# Designing a Binder for a Ribosomal RNA Methyltransferase

## The target and its site

Our target is ribosomal RNA large subunit methyltransferase H from unclassified bacteria, and the sequence shown may be one domain of it. This enzyme family methylates a pseudouridine in the large-subunit ribosomal RNA.

Target sequence: MKIKILLVGKPTNPHYAALAQEYCRRIGRYLDIALETVPAQKLDQPVGHVRSQEAQRLLAKIEAKEWCVALDRTGVCLDSQQLAKKMNGWLQSGQRPLCFVIGGPIGLDEQVLHRADEKLALSAFTLAHELALVVLLEQLYRAFTLLRGEKYHK

The site is built mainly from two target helices. One runs from His15 to Arg29 and offers Ala18, Leu19 and Tyr23 alongside several arginines. The other runs from Leu131 to Arg142, with Val134, Val135 and Glu138 between them. Loops add Asn13 and the stretch from Phe125 to Leu127.

The binder is a 69-residue miniprotein. Its helix 1 and helix 3 face the site, and its C-terminal tail lies along the target's loops.

Starting binder sequence: SEESEEEEENEMHFRALIRLFVEDIGMSEEEAEALVAEVREKYGDEEGISVLIRRLVELSSARGDEASY

Computed backbone of the complex, before any changes:
């Protein structure tokens, strides 16, 4: 089992990057995880064009064999126990490699949402782009610790 | 020592959180440092980072910083 995080735009804030790197390292104790990016489209163009261009770049990097989980505000919002249960189902069913998709500031196009096998909402709140990456990674790490019966906290 | 190295790594992450509270939320340095110290004391280093990330989410939403996720 392998996890790919597919993100629009390279993280530029060193503080968010440091936190993301730390949680990737922690998750890596359980299974392979990789962060991949596609170029963000410049926002000096119509919103529909930006969204479509980013979608085409994302779709090109989502393999047919991958179980795709799109991060979108219309998705299911899960607490940590619910996410751990979901993760357990993915791991035990022998499901295909996981691909979590994080869109740019204007969100994911319908083309990506249609490709997705599931939709997940990180929060009832709107999030800054790089914070969403950190939140996803922290939530995944917590889900693994819950599945393994580990003390994430003391 | 291993304890010293682990403390240095934790300090790096808590400093990153302090910078995010100051730069992205607009807290004063004093307020951000106090929040981080309080959370570290109550929850410890590993859980403290998670608690602070959640606080950052809450405060970011109150400022109206929006992205579709």
């Amino acid at each position: 089992m392998k996890i790919k995080i597919l993100l629009v735009g390279k993280p530029t804030n060193p503080h968010y990057a440091a936190l993301a790197q730390e949680y990737c390292r922690r998750i890596g104790r359980y299974l392979d995880i990789a962060l991949e990016t596609v170029p963000a489209q410049k926002l000096d163009q119509p919103v529909g064009h930006v969204r479509s261009q980013e979608a085409q770049r994302l779709l090109a990097k989502i393999e047919a064999k991958e179980w795709c989980v799109a991060l979108d505000r219309t998705g299911v919002c899960l607490d940590s126990q619910q996410l751990a249960k979901k993760m357990n189902g993915w791991l035990q069913s022998g499901q295909r490699p996981l691909c979590f998709v994080i869109g740019g500031p204007i969100g994911l196009d319908e083309q990506v949402l249609h490709r997705a096998d599931e939709k997940l909402a990180l929060s009832a709140f709107t999030l800054a782009h790089e914070l969403a990456l950190v939140v996803l990674l922290e939530q995944l790490y917590r889900a693994f610790t819950l599945l393994r019966g580990e003390k994430y906290h003391k | 020592s291993e304890e010293s190295e682990e403390e240095e790594e934790n300090e790096m992450h808590f400093r990153a959180l302090i910078r995010l509270f100051v730069e992205d939320i607009g807290m004063s340095e004093e307020e951000a440092e106090a929040l981080v110290a309080e959370v570290r004391e109550k929850y410890g280093d590993e859980e403290g980072i998670s608690v602070l990330i959640r606080r950052l989410v809450e405060l970011s939403s109150a400022r109206g910083d929006e992205a579709s996720y």

Every structure and every binding outcome in this talk is computed; none of it has been measured in a laboratory.

The starting design is our first parent. Each mutant is compared with the parent of the moment, and replaces it only if predicted to bind better.

## The tail tip and the middle of helix 1

We begin at the binder's last residue, with tryptophan in place of Tyr69. The tyrosine lies against the target's Ile102, Leu127, His129 and Ala132, and its side chain hydrogen-bonds to His129 and to the backbone of Gly103. The mutant is predicted to bind about as well as the parent, which stays. Trp69 only grazes Pro105 and Ala128, and a backbone hydrogen bond between the binder's Ala67 and the target's Leu127 disappears. The likely inference is that these tail contacts contribute little.

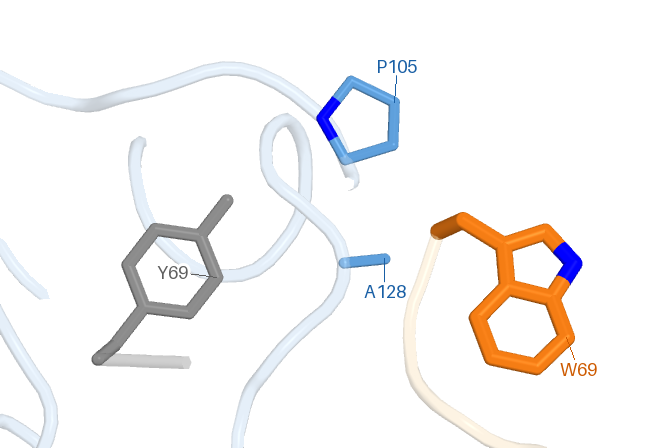
Tryptophan in place of Tyr69, with the old binder laid onto the new pose: old side chain gray, new one orange, and target residues Pro105 and Ala128 blue. The close-ups each come from a single predicted structure, whose polar contacts are dashed; some don't hold up in repeat predictions, and the text doesn't count them.

The next mutant carries two mutations on helix 1: isoleucine in place of Ala16, which rests on the target's His15, and lysine in place of Glu23, which lightly touches the same histidine. Together they are predicted to weaken binding severely, so the parent stays. Ile16 reaches both His15 and Leu19, while Lys23 holds no steady contact. Extra bulk at 16 may crowd the helices, but the pair cannot be separated here.

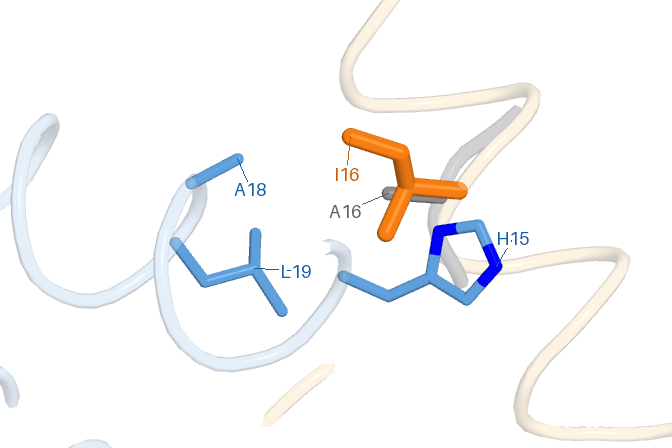
Isoleucine in place of Ala16, near target residues His15, Ala18 and Leu19.

## The start of helix 3 and the greasy core

On helix 3, we put aspartate in place of Glu46, which lies against the target's Tyr152. Predicted binding is essentially unchanged, and the parent stays. Asp46 forms a salt bridge with the target's Arg26. Both side chains are negative, which probably explains why this basic neighborhood accepts either.

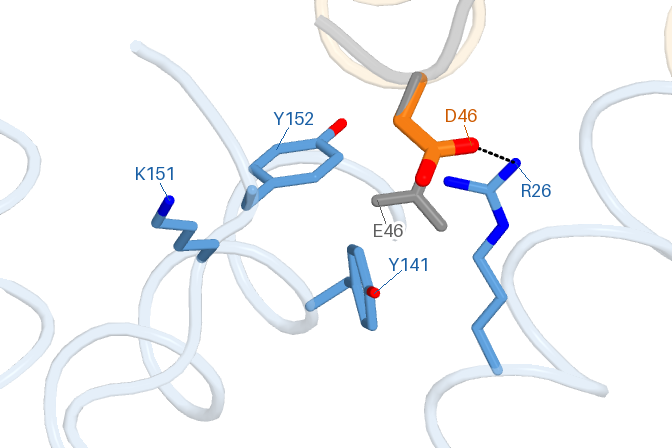
Aspartate in place of Glu46, with target residues Arg26, Tyr141, Lys151 and Tyr152.

Now two mutations in the core: tryptophan in place of Leu17, which sits on the target's Leu19, and glutamine in place of Ile53, which nestles among Tyr23, Val134 and Glu138. The mutant is predicted to weaken binding drastically, and the parent stays. The model finds no reliable placement for either new side chain, so there are no contacts to interpret. A polar glutamine in a largely greasy pocket and an oversized tryptophan are both plausible culprits.

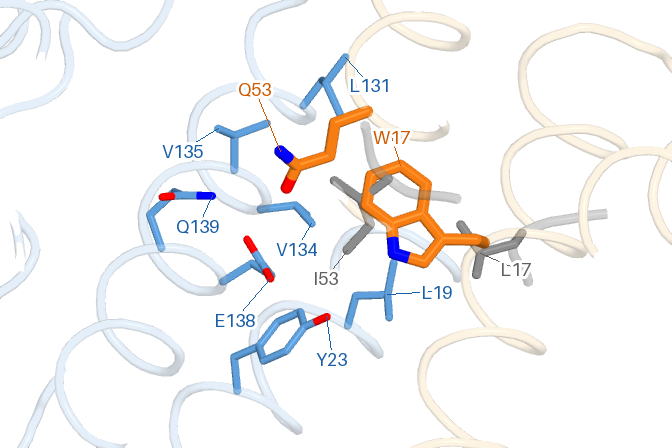
Glutamine in place of Ile53 and tryptophan in place of Leu17, with target residues Leu19, Tyr23, Leu131, Val134, Val135, Glu138 and Gln139.

## His15 and the tail loop

The next mutant combines four mutations. Serine replaces Ala16 and glutamate replaces Arg19, both of which lie against the target's His15. In the tail, glycine replaces Glu66, which rests on Thr126, and asparagine replaces Ala67, which shares a backbone hydrogen bond with Leu127. This mutant is predicted to strengthen binding, and it becomes the new parent. Ser16 adds a hydrogen bond to His15, and Glu19 still covers that histidine. Gly66 touches the loop only lightly, while Asn67 keeps the Leu127 bond and adds a side-chain hydrogen bond to the backbone of Pro105. The new polar contacts may help, but nothing here says which mutation matters.

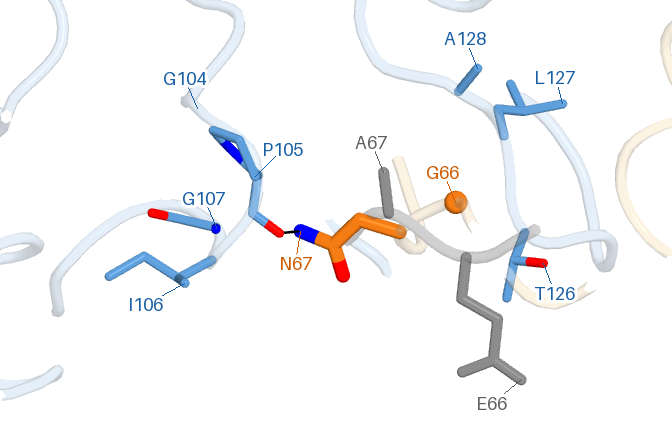
Asparagine in place of Ala67 and glycine in place of Glu66, with target residues Gly104, Pro105, Ile106, Gly107, Thr126, Leu127 and Ala128.

From this parent, we try asparagine in place of Ser50 and phenylalanine in place of Tyr69. Ser50 hydrogen-bonds to the target's Glu138 and Arg142; Tyr69 has its cluster around His129, including a hydrogen bond to that residue. The double mutant is predicted to weaken binding, so the parent stays. Asn50 turns to Tyr23 and Tyr152, Phe69 loses steady contact, and the salt bridge between the binder's Glu47 and the target's Arg142 is gone. Lost polar contacts around Arg142 are a reasonable suspect, though the two mutations remain entangled.

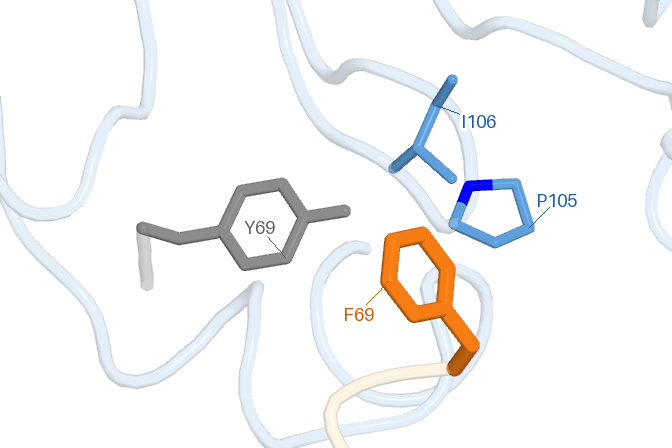
Phenylalanine in place of Tyr69, with the old binder laid onto the new pose and target residues Pro105 and Ile106 shown.

## Helix 1 against the first target helix

Back at position 16, a single mutation puts leucine in place of Ser16, which hydrogen-bonds to the target's His15 and lies against it. The mutant is predicted to weaken binding greatly, and the parent stays. Yet Leu16 touches more of the target: His15, Ala18 and Leu19. Elsewhere, Leu17 loses Leu19 and Ile49 loses Tyr23. The likely reason is size: a large side chain here seems to disturb the fit around it.

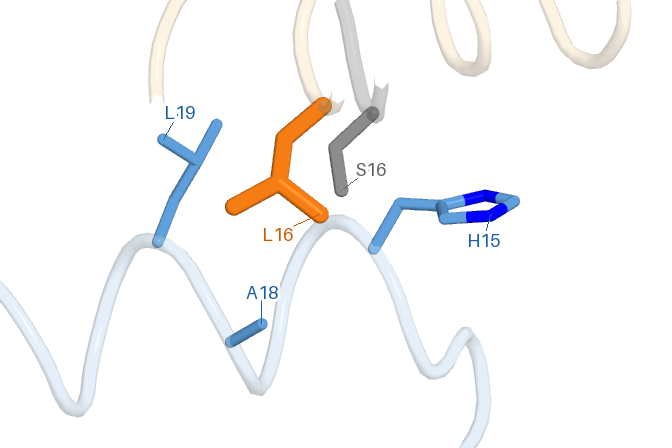
Leucine in place of Ser16, with target residues His15, Ala18 and Leu19.

A four-way mutant follows. Lysine replaces Glu19, which covers His15; glutamate replaces Leu20, which lies on His15 and Tyr16; aspartate replaces Glu23, which brushes Asn13 and His15; and isoleucine replaces Leu56, which rests on Tyr16 and Leu131. Together they are predicted to weaken binding very strongly, and the parent stays. None of the four new side chains is placed reliably. Putting a charge at greasy position 20 is a likely problem, but the others are not cleared.

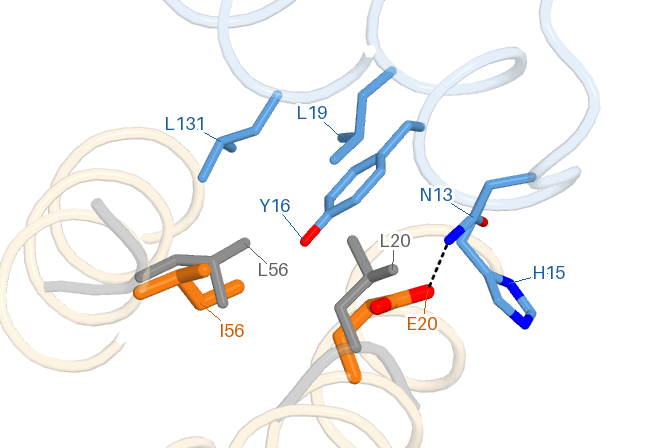
Glutamate in place of Leu20 and isoleucine in place of Leu56, with target residues Asn13, His15, Tyr16, Leu19 and Leu131.

## Position 67 beside Pro105

We return to the tail with glutamate in place of Asn67, which lies on the target's Pro105, hydrogen-bonds to its backbone, and shares a backbone bond with Leu127. Predicted binding barely moves, and the parent stays. Glu67 keeps none of those contacts, so they probably count for little.

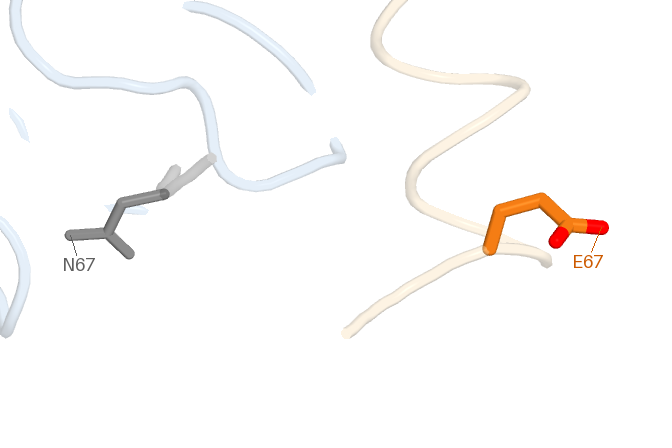
Glutamate in place of Asn67, with the old binder laid onto the new pose and no target residue close enough to be drawn.

Another mutant puts isoleucine in place of the same Asn67 and glutamate in place of Ser68, which rests on the target's Arg73. Again the prediction is level with the parent, which stays. Ile67 still covers Pro105 and keeps the Leu127 bond, while Glu68 gains a salt bridge with Arg73. Even this added charge pairing brings no clear benefit, perhaps because it sits at the edge.

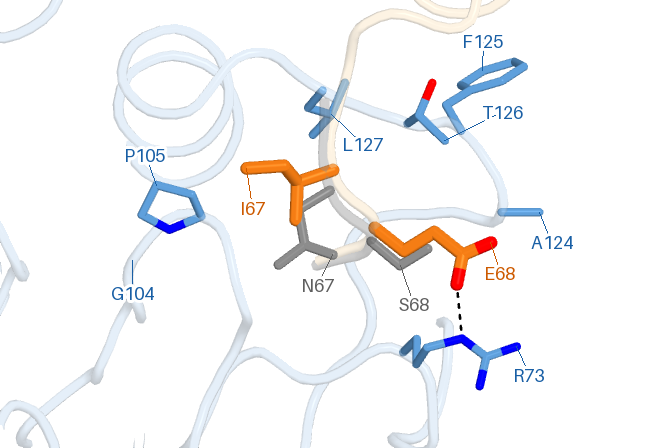
Isoleucine in place of Asn67 and glutamate in place of Ser68, with target residues Arg73, Gly104, Pro105, Ala124, Phe125, Thr126 and Leu127.

The same position also receives tryptophan in place of Asn67. The mutant is predicted to match the parent, which stays. Trp67 spreads over Pro105, Ile106 and Gly107 and retains the Leu127 backbone bond. More aromatic surface seems to earn little here.

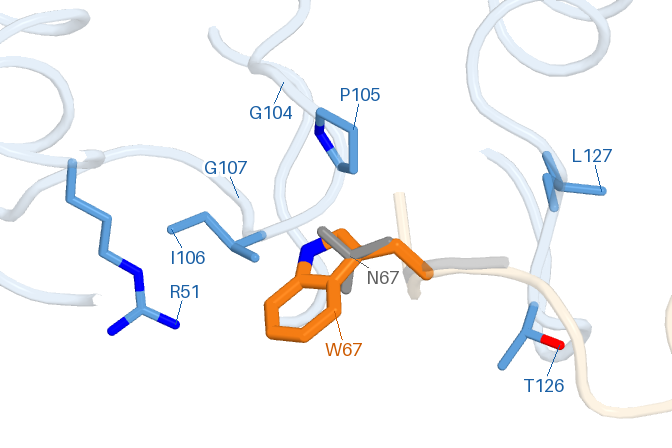
Tryptophan in place of Asn67, with target residues Arg51, Gly104, Pro105, Ile106, Gly107, Thr126 and Leu127.

## Helix 3 against the second target helix

On helix 3, tyrosine goes in place of Arg54, which has no steady contact with the target. This single mutation is predicted to strengthen binding, and the mutant becomes the new parent. Tyr54 lies against the target's Val135 and Glu138 and hydrogen-bonds to Glu138. An aromatic ring with a hydroxyl plausibly suits this mix of greasy and polar surface.

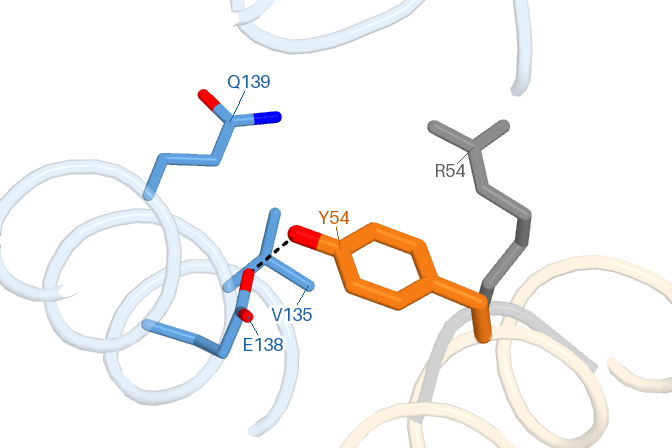
Tyrosine in place of Arg54, with target residues Val135, Glu138 and Gln139.

A broader mutant changes four positions: leucine in place of Ile53, which touches Tyr23 and Val134; tryptophan in place of Leu56, which covers Tyr16 and Leu131; phenylalanine in place of Ser61, which lies on Phe125; and aspartate in place of Asn67, beside Pro105 and Leu127. It is predicted to weaken binding by a large margin, and the parent stays. Most local contacts survive, and Trp56 even gains a hydrogen bond to Tyr16. The contacts therefore don't explain the size of the loss; added bulk at 56 and 61 is only a possibility.

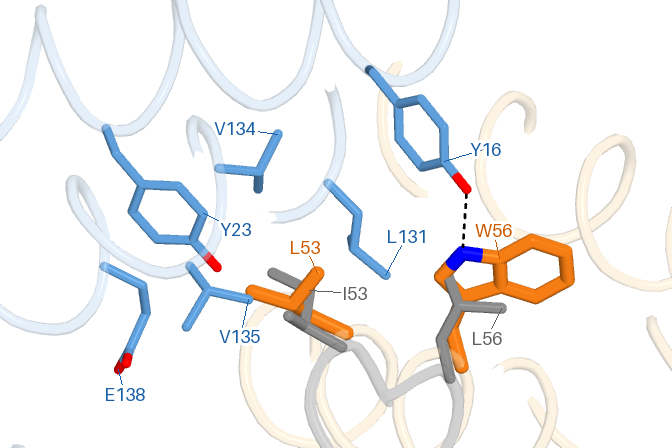
Leucine in place of Ile53 and tryptophan in place of Leu56, with target residues Tyr16, Tyr23, Leu131, Val134, Val135 and Glu138.

Next, arginine in place of Tyr54, which contacts Val135 and Glu138, is paired with alanine in place of Gly66, which grazes the loop from Thr126 to Ala128. The mutant is predicted to weaken binding, so the parent stays. Arg54 now sits near the target's Arg142, where like charges should repel, and Ala66 has no steady contact. The result agrees with the earlier tyrosine mutant, although Ala66 may contribute.

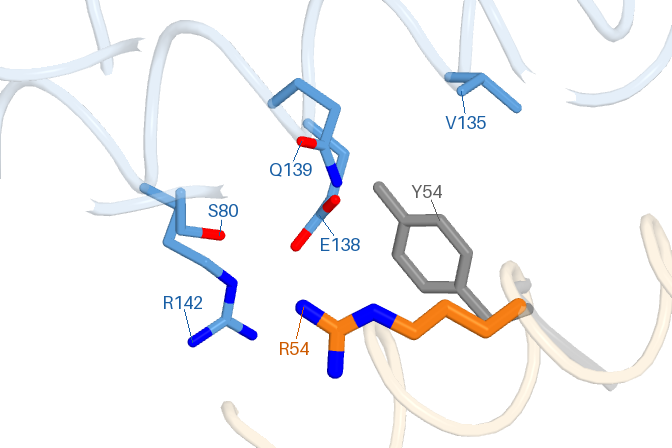
Arginine in place of Tyr54, with target residues Ser80, Val135, Glu138, Gln139 and Arg142.

## The outer face of helix 1

Glutamine in place of Glu23 is a single mutation at a residue that brushes the target's Asn13 and His15. The mutant is predicted to bind much like the parent, which stays. Gln23 makes the same light contacts, so removing the charge seems to matter little.

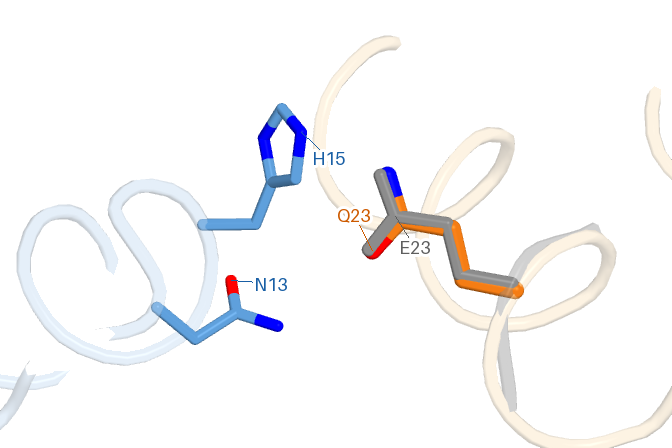
Glutamine in place of Glu23, with target residues Asn13 and His15.

The same glutamine in place of Glu23 now comes with methionine in place of His13, which rests on the target's Leu19 and Glu22 and hydrogen-bonds to Glu22. The pair is predicted to strengthen binding and becomes the new parent. Met13 covers Leu19, Glu22 and Tyr23, and Gln23 now hydrogen-bonds to Asn13. Since Gln23 alone changes little, the gain appears to need Met13, whose flexible, greasy side chain suits Leu19 and Tyr23.

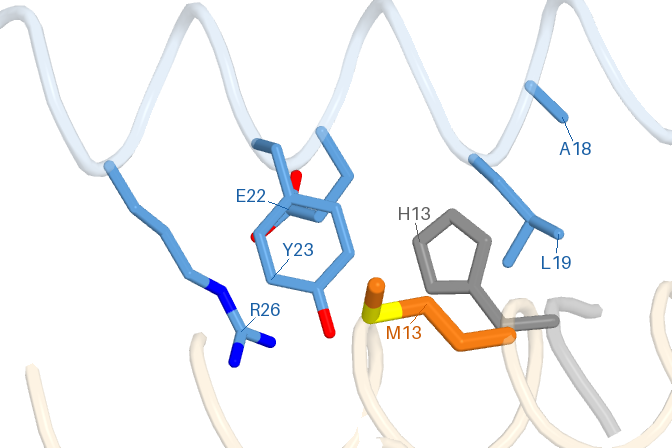
Methionine in place of His13, with target residues Ala18, Leu19, Glu22, Tyr23 and Arg26.

Another mutant carries four mutations: alanine in place of Glu8, glutamate in place of Asp24, alanine in place of Arg63 and glycine in place of Ser68. Only Asp24 has a steady contact, a hydrogen bond to the target's Tyr16. Predicted binding stays level, and so does the parent. Glu24 lies against Tyr16 instead, and Gly68 just grazes Arg73 and Thr126. Keeping the negative charge at 24 may help make that swap harmless.

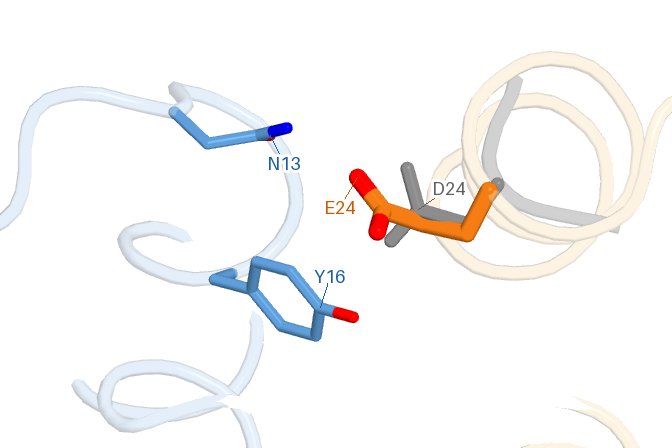
Glutamate in place of Asp24, with target residues Asn13 and Tyr16.

## The whole interface

The best design is therefore the parent carrying Met13, Ser16, Glu19, Gln23, Tyr54, Gly66 and Asn67. It is predicted to bind far more strongly than the starting design, with a confidently modelled interface.

Final binder sequence: SEESEEEEENEMMFRSLIELFVQDIGMSEEEAEALVAEVREKYGDEEGISVLIYRLVELSSARGDGNSY

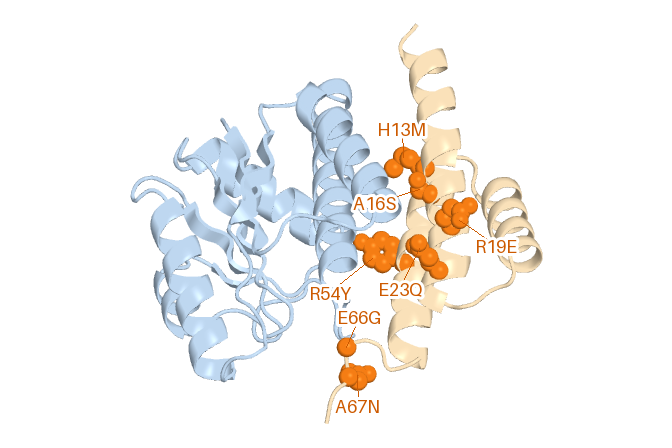
The whole final complex, with the target pale blue, the binder pale orange, and the side chains that differ from the start shown as orange spheres.

## What this target wants from a binder

The predictions favor two helices doing most of the work. On helix 1, position 16 faces His15 and wants a small side chain: leucine alone is costly, and isoleucine appears in a mutant that also fares badly. Position 13 favors methionine over histidine, at least with glutamine at 23. Leu17 and Leu20 supply greasy contact with Leu19 and Tyr16.

On helix 3, Ile53, Leu56 and Val57 cover the greasy strip around Tyr23, Leu131 and Val134. Mutants that disturb 17, 20, 53 or 56 are all predicted to lose heavily, but always in combination, so the blame stays shared. Position 54 favors tyrosine over arginine, beside Val135 and Glu138.

Around the target's arginines, acidic side chains fit: Glu6 and Glu47 form modelled salt bridges, and position 46 accepts glutamate or aspartate. Ser50 bridges Glu138 and Arg142 and looks worth keeping, though asparagine there is tested only alongside Phe69.

The tail is more forgiving. Position 67 tolerates very different side chains, and tryptophan at 69 costs little. What the predictions advise against is bulk at 16, arginine at 54, and, more tentatively, charged or polar groups in the greasy core. They also suggest that a longer list of contacts is no guarantee of better binding.